# Fitting a minibinder to a CoA-binding domain

The site on this bacterial CoA-binding domain-containing protein poses a problem of mixed chemistry. Hydrophobic side chains lie among acidic and basic ones, so a binder has to cover nonpolar surface while leaving nearby charges paired or exposed to water.

Target sequence: MQAAHNLIASASPTMSANPSYADEQDTMRRLLSGKTIAVVGLSPRPTRPSYDVARYLQQAGYRIVPVNPQHAGEDVLGEPCYASLTEAATTLAAAGQRIDLVDIFRRSEQVLPVVQEAATLGVGGIWVQLGIVNDEAMAVARNAGIPAVQDRCTKIEHWRLGIAEQK

Starting minibinder, 64 residues: GEEDIEEFLRVVNNPERLRRFLRRMLRKAEREGYTRMEAKHIFFDRFKEGFSDRSLDVFLDFFR

Computed backbone of the complex, before any changes:
């Protein structure tokens, strides 16, 4: 259990342009506090990071909403896959649900359009996966008032932070 | 296998030795056709119970 890794950060937030990991931990906890995670770029191949991460989060109790135009209309992890965030959000809204987190597995140059779309939809948060950095996209999220992190893995941080199973 | 987990546990708390171990494991995984990011997730799953916060940070930094 990850509870043994619960070390207290040494200081209150440093007010710089580059937030400390402790500040980022608070953001990550908030981003993982909802129920519904749209996974953009989710691959149906089990060895791919997007599938592995989405499966972990599903097993942890999140509803996974796959978004990938190349697999639209298929089932991925037992969920219908949508061509776009907008299609997913529209369908969820008809059922009284929302996207709490957008988890992005796209190459860095492809992240900005996804974040711009997410911002128009009023999603609860934005997460750009480990190894993927787009500062322009992060600025869009920030300017829209949407909490966001980048260059972190949702699976690893969920485990490391000891976040309880969602229902 | 089990031999890899035993070696991991011997080295996990020494950053130099952990990085050397990860480099060897990554070369093996890449020979088997895995990308660097696929290997990262496979290794995390295999070794996660042995990480401290410090050694997990070394692991993540190795894959940056």
């Amino acid at each position: 259990m990850q509870a043994a890794h619960n070390l207290i950060a040494s200081a209150s937030p440093t007010m710089s342009a580059n937030p400390s990991y402790a500040d980022e931990q608070d953001t990550m906890r908030r981003l993982l506090s909802g129920k519904t995670i749209a996974v953009v770029g989710l691959s149906p191949r089990p060895t791919r990071p997007s599938y592995d991460v989405a499966r972990y989060l599903q097993q942890a109790g999140y509803r996974i909403v796959p978004v990938n135009p190349q697999h639209a209309g298929e089932d991925v992890l037992g969920e219908p896959c949508y061509a776009s965030l907008t299609e997913a959000a529209t369908t969820l809204a008809a059922a009284g649900q929302r996207i709490d987190l957008v988890d992005i597995f796209r190459r860095s140059e492809q992240v900005l359009p996804v974040v711009q779309e997410a911002a128009t939809l009023g999603v609860g948060g934005i997460w750009v996966q480990l190894g993927i950095v787009n500062d322009e996209a992060m600025a869009v999220a920030r300017n829209a008032g949407i909490p966001a992190v980048q260059d972190r893995c949702t699976k690893i941080e969920h485990w490391r932070l000891g976040i309880a199973e969602q229902k | 296998g089990e031999e890899d987990i035993e070696e991991f546990l011997r080295v996990v708390n020494n950053p130099e030795r952990l990085r050397r171990f990860l480099r060897r494991m990554l070369r093996k995984a890449e020979r088997e056709g895995y990308t660097r990011m696929e290997a990262k997730h496979i290794f995390f799953d295999r070794f996660k119970e042995g990480f401290s916060d410090r050694s997990l940070d070394v692991f993540l930094d190795f894959f940056r």

All structures here are computed, and each mutation's effect is inferred from those predictions rather than measured. Every step alters the best design so far, called the reference, and is compared with it. Mutations always refer to the binder.

## The contact faces of helices 3 and 4

Step 1. The binder's Glu38 rests against the target's Thr47 and Pro49 and forms a salt bridge with Arg48, while binder Lys48 lies on target Trp159. Would E38F with K48I be a gain or a loss for binding?

Prediction: A loss. The variant cannot be placed reliably on the target. Removing the salt bridge may contribute, but the two mutations are not tested separately.

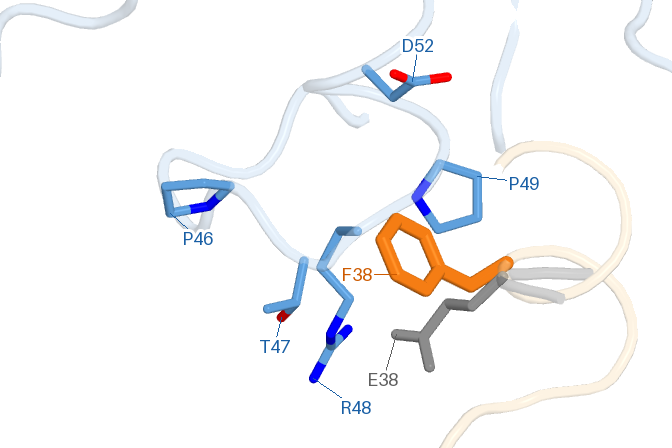
E38F is shown near target Thr47, Arg48 and Pro49, with the old side chain gray, the new one orange and target residues blue. In every panel, a dashed line is a polar contact in that particular model; some don't hold up in repeat predictions, and the text doesn't count them.

Step 2. Binder Phe44 sits against the target's Lys155, Ile156 and Trp159. If F44Y were made, would you expect a stronger or weaker binder?

Prediction: Weaker, with no dependable bound arrangement. Tyrosine adds only a hydroxyl, which suggests that this largely nonpolar patch accommodates a polar tip poorly.

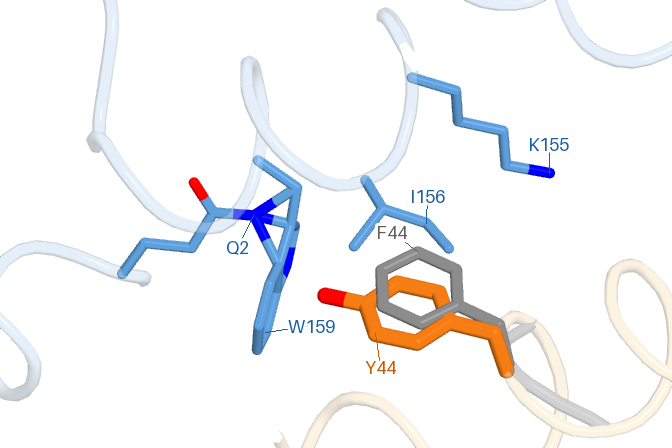
F44Y is overlaid on the reference pose beside target Lys155, Ile156 and Trp159.

Step 3. Binder Glu38 meets target Thr47, Arg48 and Pro49, and binder Leu60, on helix 4, touches target Ile156. Can you tell whether E38T with L60R compromises binding?

Prediction: Yes, binding is compromised, and the new contacts are uncertain. The pair removes a salt bridge and puts a charge at a hydrophobic contact, and either could be responsible.

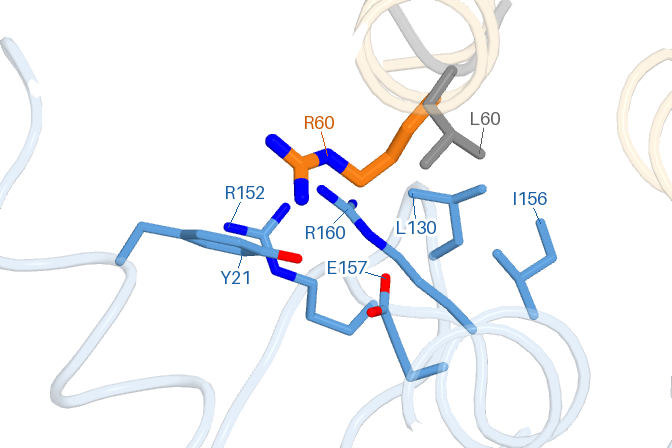
L60R is shown with target Leu130, Ile156, Glu157 and Arg160.

Step 4. The binder's Phe44 and Leu60 share target Ile156, with the ring also reaching target Lys155 and Trp159. In your assessment, does F44R with L60A damage binding?

Prediction: It does; binding suffers. No clear complex emerges, plausibly because a charged side chain and a very short one cover this hydrophobic surface poorly.

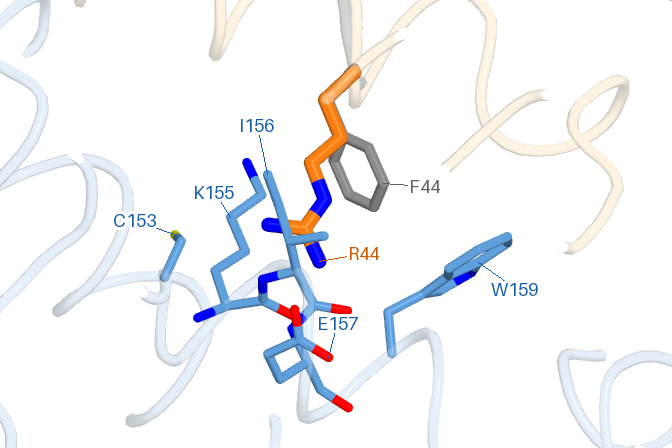
F44R is laid onto the reference pose near target Lys155, Ile156 and Trp159.

Step 5. Binder Glu49, on helix 3, only grazes target Trp159. Does E49G impair binding?

Prediction: Yes, binding is impaired, and the binder's placement becomes uncertain. So slight a contact hardly explains the result, though flexible glycine may destabilize the helix. The starting design remains the reference.

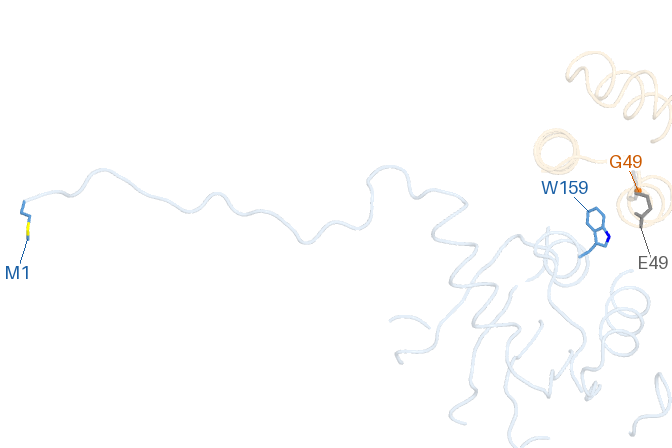
E49G is shown with target Met1 and Trp159.

Step 6. Binder Leu60 leans on target Ile156. Would L60I be a gain or a loss for binding?

Prediction: A large gain. Ile60 keeps that contact and also reaches target Leu130. Isoleucine is the same size as leucine but branches nearer the backbone, a shape that appears to bridge the two hydrophobic residues better. L60I is carried forward in the new reference.

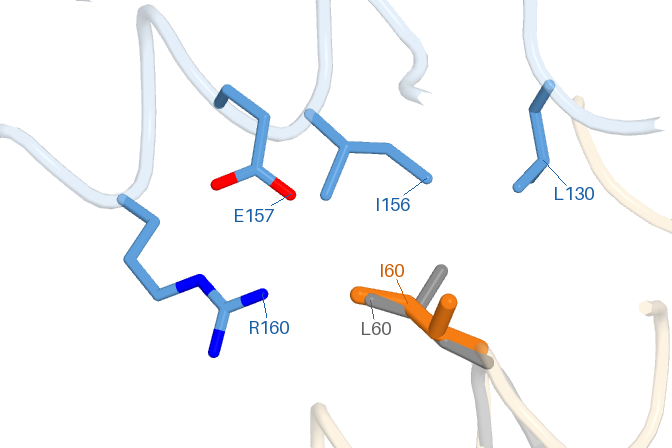
L60I is shown beside target Leu130 and Ile156.

## Along helix 3

Step 7. In this reference, binder Met37 touches target Pro49, and binder Lys48 lies along target Trp159. If M37I and K48E were made, would you expect a stronger or weaker binder?

Prediction: Much weaker, with no trustworthy placement. Lysine's long chain and positive charge may suit an aromatic ring better than glutamate does, and isoleucine lacks methionine's flexible reach. Neither effect is isolated.

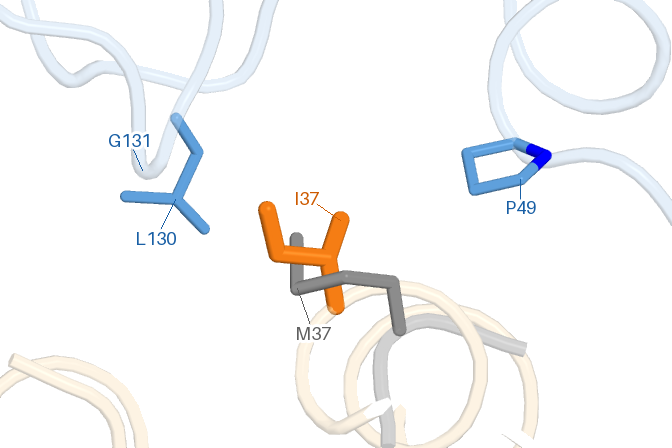
M37I is shown with target Pro49, Leu130 and Gly131.

Step 8. Binder Asp45 pairs with target Lys155 despite lying near the like charge of target Asp52, and binder Glu49 brushes target Trp159. Can you tell whether D45Q with E49H compromises binding?

Prediction: Yes, severely, and the bound geometry is unresolved. Losing the salt bridge may outweigh any relief from repulsion, although the histidine could also be costly.

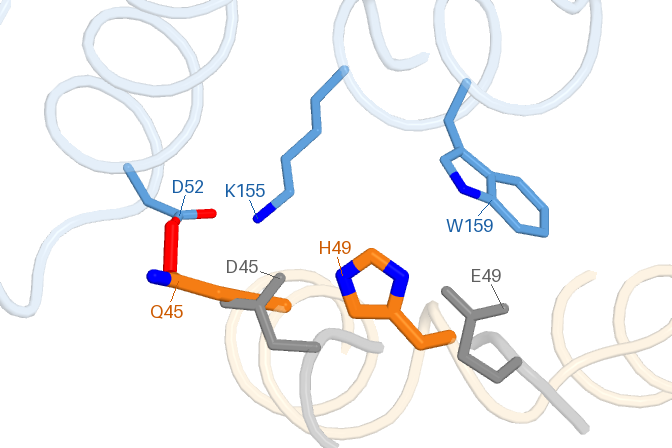
D45Q and E49H are shown with target Asp52, Lys155 and Trp159.

Step 9. Binder Ile5, on helix 1, has no consistent target contact, while binder Lys40 rests on target Leu130. In your assessment, does I5V with K40L damage binding?

Prediction: It doesn't; binding improves greatly. Val5 also lacks a consistent contact, and Leu40 only skims target Leu130 and Ile156. Elsewhere, binder Glu38 regains contact with target Pro49, and binder His41 now touches and hydrogen bonds to target Lys155. Removing a charge beside hydrophobic residues may let helix 3 settle better, but the credit cannot be assigned to one mutation. Both enter the reference alongside L60I.

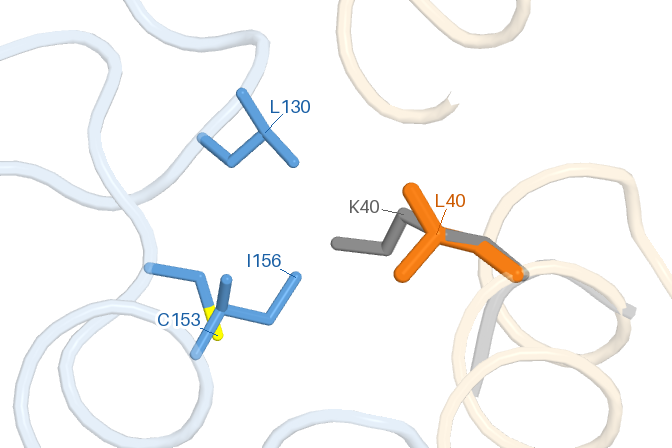
K40L is shown with target Leu130, Cys153 and Ile156.

## The central contacts and the terminal loop

Step 10. Binder Phe44 covers target Lys155, Ile156 and Trp159. Binder Arg64, in the terminal loop near target Arg152, touches target Leu130 and holds target Asp151 through a salt bridge and a hydrogen bond to its backbone. Does F44D with R64Q impair binding?

Prediction: Yes, binding is greatly impaired, and no reliable complex is found. A carboxylate probably suits the nonpolar patch badly, and neutral glutamine cannot keep the salt bridge.

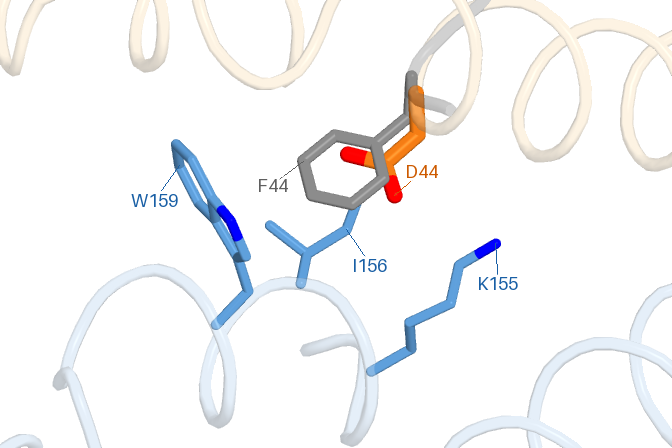
F44D is overlaid on the reference pose beside target Lys155, Ile156 and Trp159.

Step 11. Binder His41 nestles against target Pro49, Asp52 and Lys155, hydrogen bonding to the latter two, while binder Asp57 pairs with target Arg160. Would H41E with D57W be a gain or a loss for binding?

Prediction: A large loss. Glu41 still touches target Pro49 and forms a salt bridge with Lys155, but brings its negative charge close to target Asp52. Trp57 finds no lasting contact. Both the repulsion and the lost pairing with Arg160 are plausible causes.

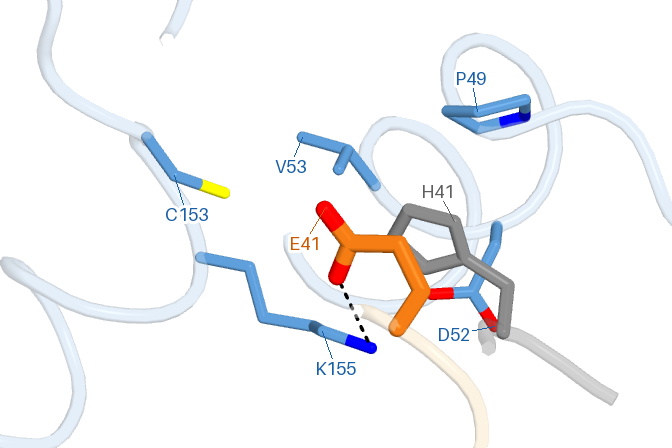
H41E is shown with target Pro49, Asp52 and Lys155.

Step 12. Binder Arg64 touches target Leu130 and engages both the side chain and backbone of target Asp151. If R64Y were made, would you expect a stronger or weaker binder?

Prediction: Much weaker. Tyr64 lies against target Leu130 and Gly131 and hydrogen bonds to the Leu130 backbone. Binder Asp53 gains contact with target Arg160, while binder Glu38 leaves target Pro49. The new contacts apparently cannot replace arginine's hold on Asp151.

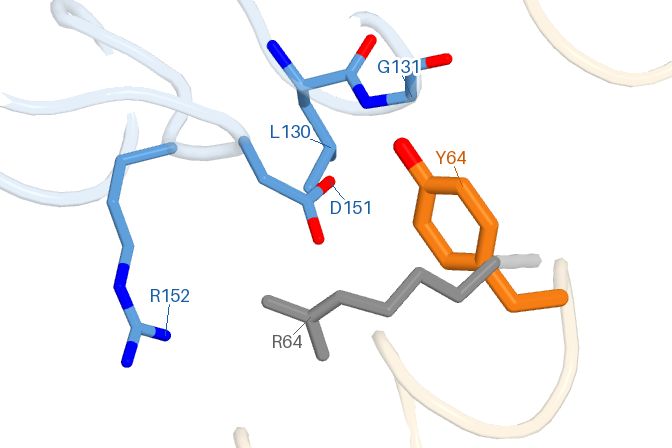
R64Y is shown with target Leu130, Gly131, Asp151 and Arg152.

Step 13. Binder Phe44 still meets target Lys155, Ile156 and Trp159, now in a reference carrying Val5, Leu40 and Ile60. Can you tell whether F44Y compromises binding in this setting?

Prediction: Yes, severely. Tyr44 keeps target Lys155 and Ile156 but loses Trp159. Binder His41 also loses its packing against target Asp52 and its interactions with Lys155. Although binder Leu40 and Asp53 settle against target Leu130 and Arg160 respectively, the hydroxyl seems to disturb a more valuable arrangement.

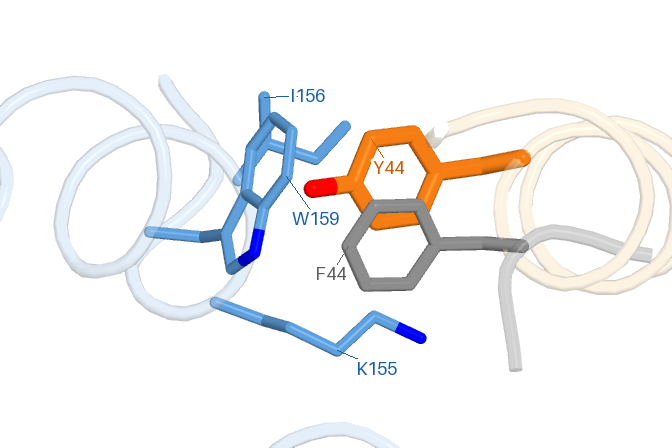
F44Y is shown with target Lys155, Ile156 and Trp159.

Step 14. Binder Ile60 spans target Leu130 and Ile156, and binder Arg64 engages target Leu130 and Asp151. In your assessment, does I60W with R64E damage binding?

Prediction: It does; binding suffers greatly, and the binder has no well-defined position. Tryptophan may be too bulky for the space, while glutamate would face the like charge of Asp151.

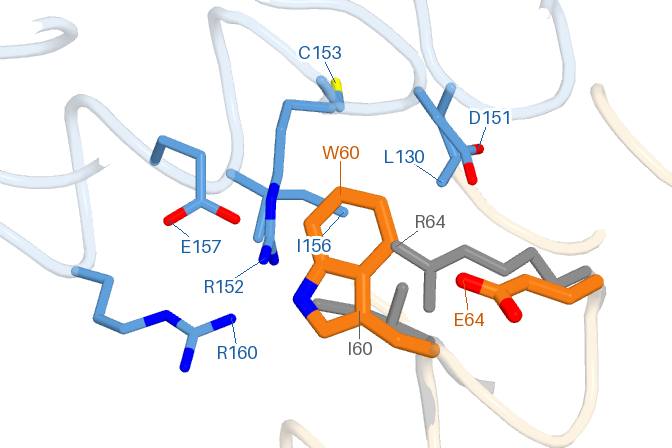
I60W and R64E are laid onto the reference pose near target Leu130, Asp151, Arg152 and Ile156.

Step 15. Binder His41 touches target Pro49 and hydrogen bonds to Asp52 and Lys155, while binder Ile60 bridges target Leu130 and Ile156. Does H41Y with I60L impair binding?

Prediction: Yes, binding is impaired. Tyr41 rests against target Pro49, Val53 and Cys153 without histidine's hydrogen bonds. Leu60 keeps only target Ile156, though binder Leu40 closes onto target Leu130. Because I60L undoes an earlier gain, the loss cannot be pinned on tyrosine.

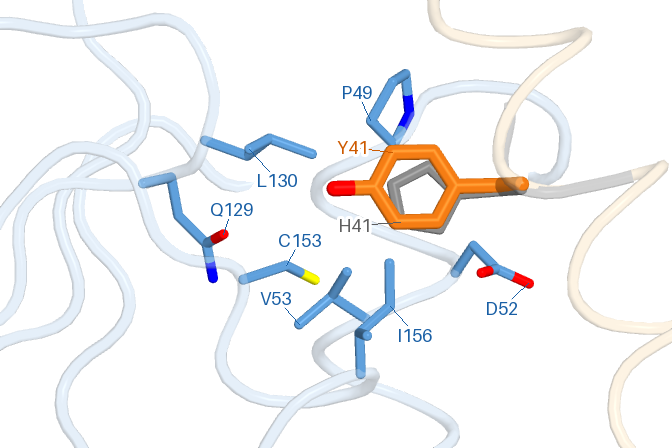
H41Y is shown with target Pro49, Asp52, Val53 and Cys153.

Step 16. Binder Glu38 touches target Thr47 and Pro49 and pairs with Arg48, and binder Phe44 lies on target Lys155, Ile156 and Trp159. Would E38R with F44L be a gain or a loss for binding?

Prediction: A large loss. Arg38 retains only target Thr47, and Leu44 only target Ile156. Binder His41 again loses its packing against target Asp52 and its interactions with Lys155. The charge reversal and leucine's shorter reach may both contribute.

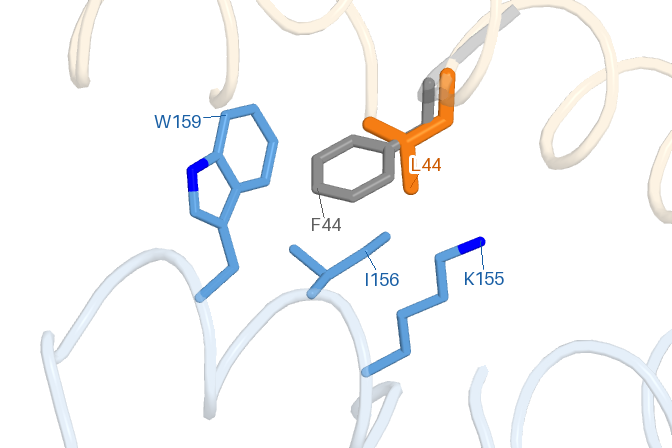
F44L is shown with target Lys155, Ile156 and Trp159.

## The whole interface

The best design comes from step 9 and carries I5V, K40L and L60I. It is predicted to bind far better than the starting design, with a confidently modelled interface.

Final sequence: GEEDVEEFLRVVNNPERLRRFLRRMLRKAEREGYTRMEALHIFFDRFKEGFSDRSLDVFIDFFR

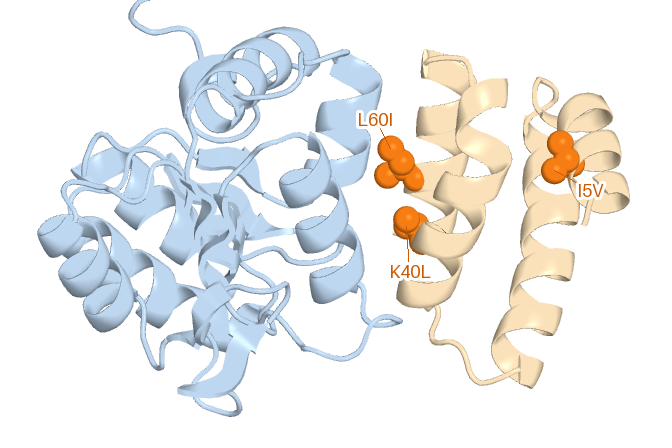
The final complex is shown with the target pale blue, the binder pale orange and the side chains changed by I5V, K40L and L60I as orange spheres.

The predictions favor a closely fitted hydrophobic center. Binder position 44 does best with phenylalanine against target Lys155, Ile156 and Trp159, and position 60 with isoleucine spanning target Leu130 and Ile156. Binder Met37 and Leu56 add nonpolar contacts, and Leu40 is favored at least in combination with Val5.

Around that center, the predictions favor matched polar partners: binder His41 with target Asp52 and Lys155, and binder Arg64 with target Asp151. The binder's acidic Glu38, Asp45 and Asp57 pair with the target's Arg48, Lys155 and Arg160 respectively, and binder Lys48 lies on target Trp159. Of these positions only 64 is mutated alone, so the case for the others is less direct.

The predictions argue against a hydroxyl on the ring at 44, glycine at helical position 49 and tyrosine at 64. Paired mutations also caution against breaking salt bridges, or putting charged or very differently sized side chains in the hydrophobic center.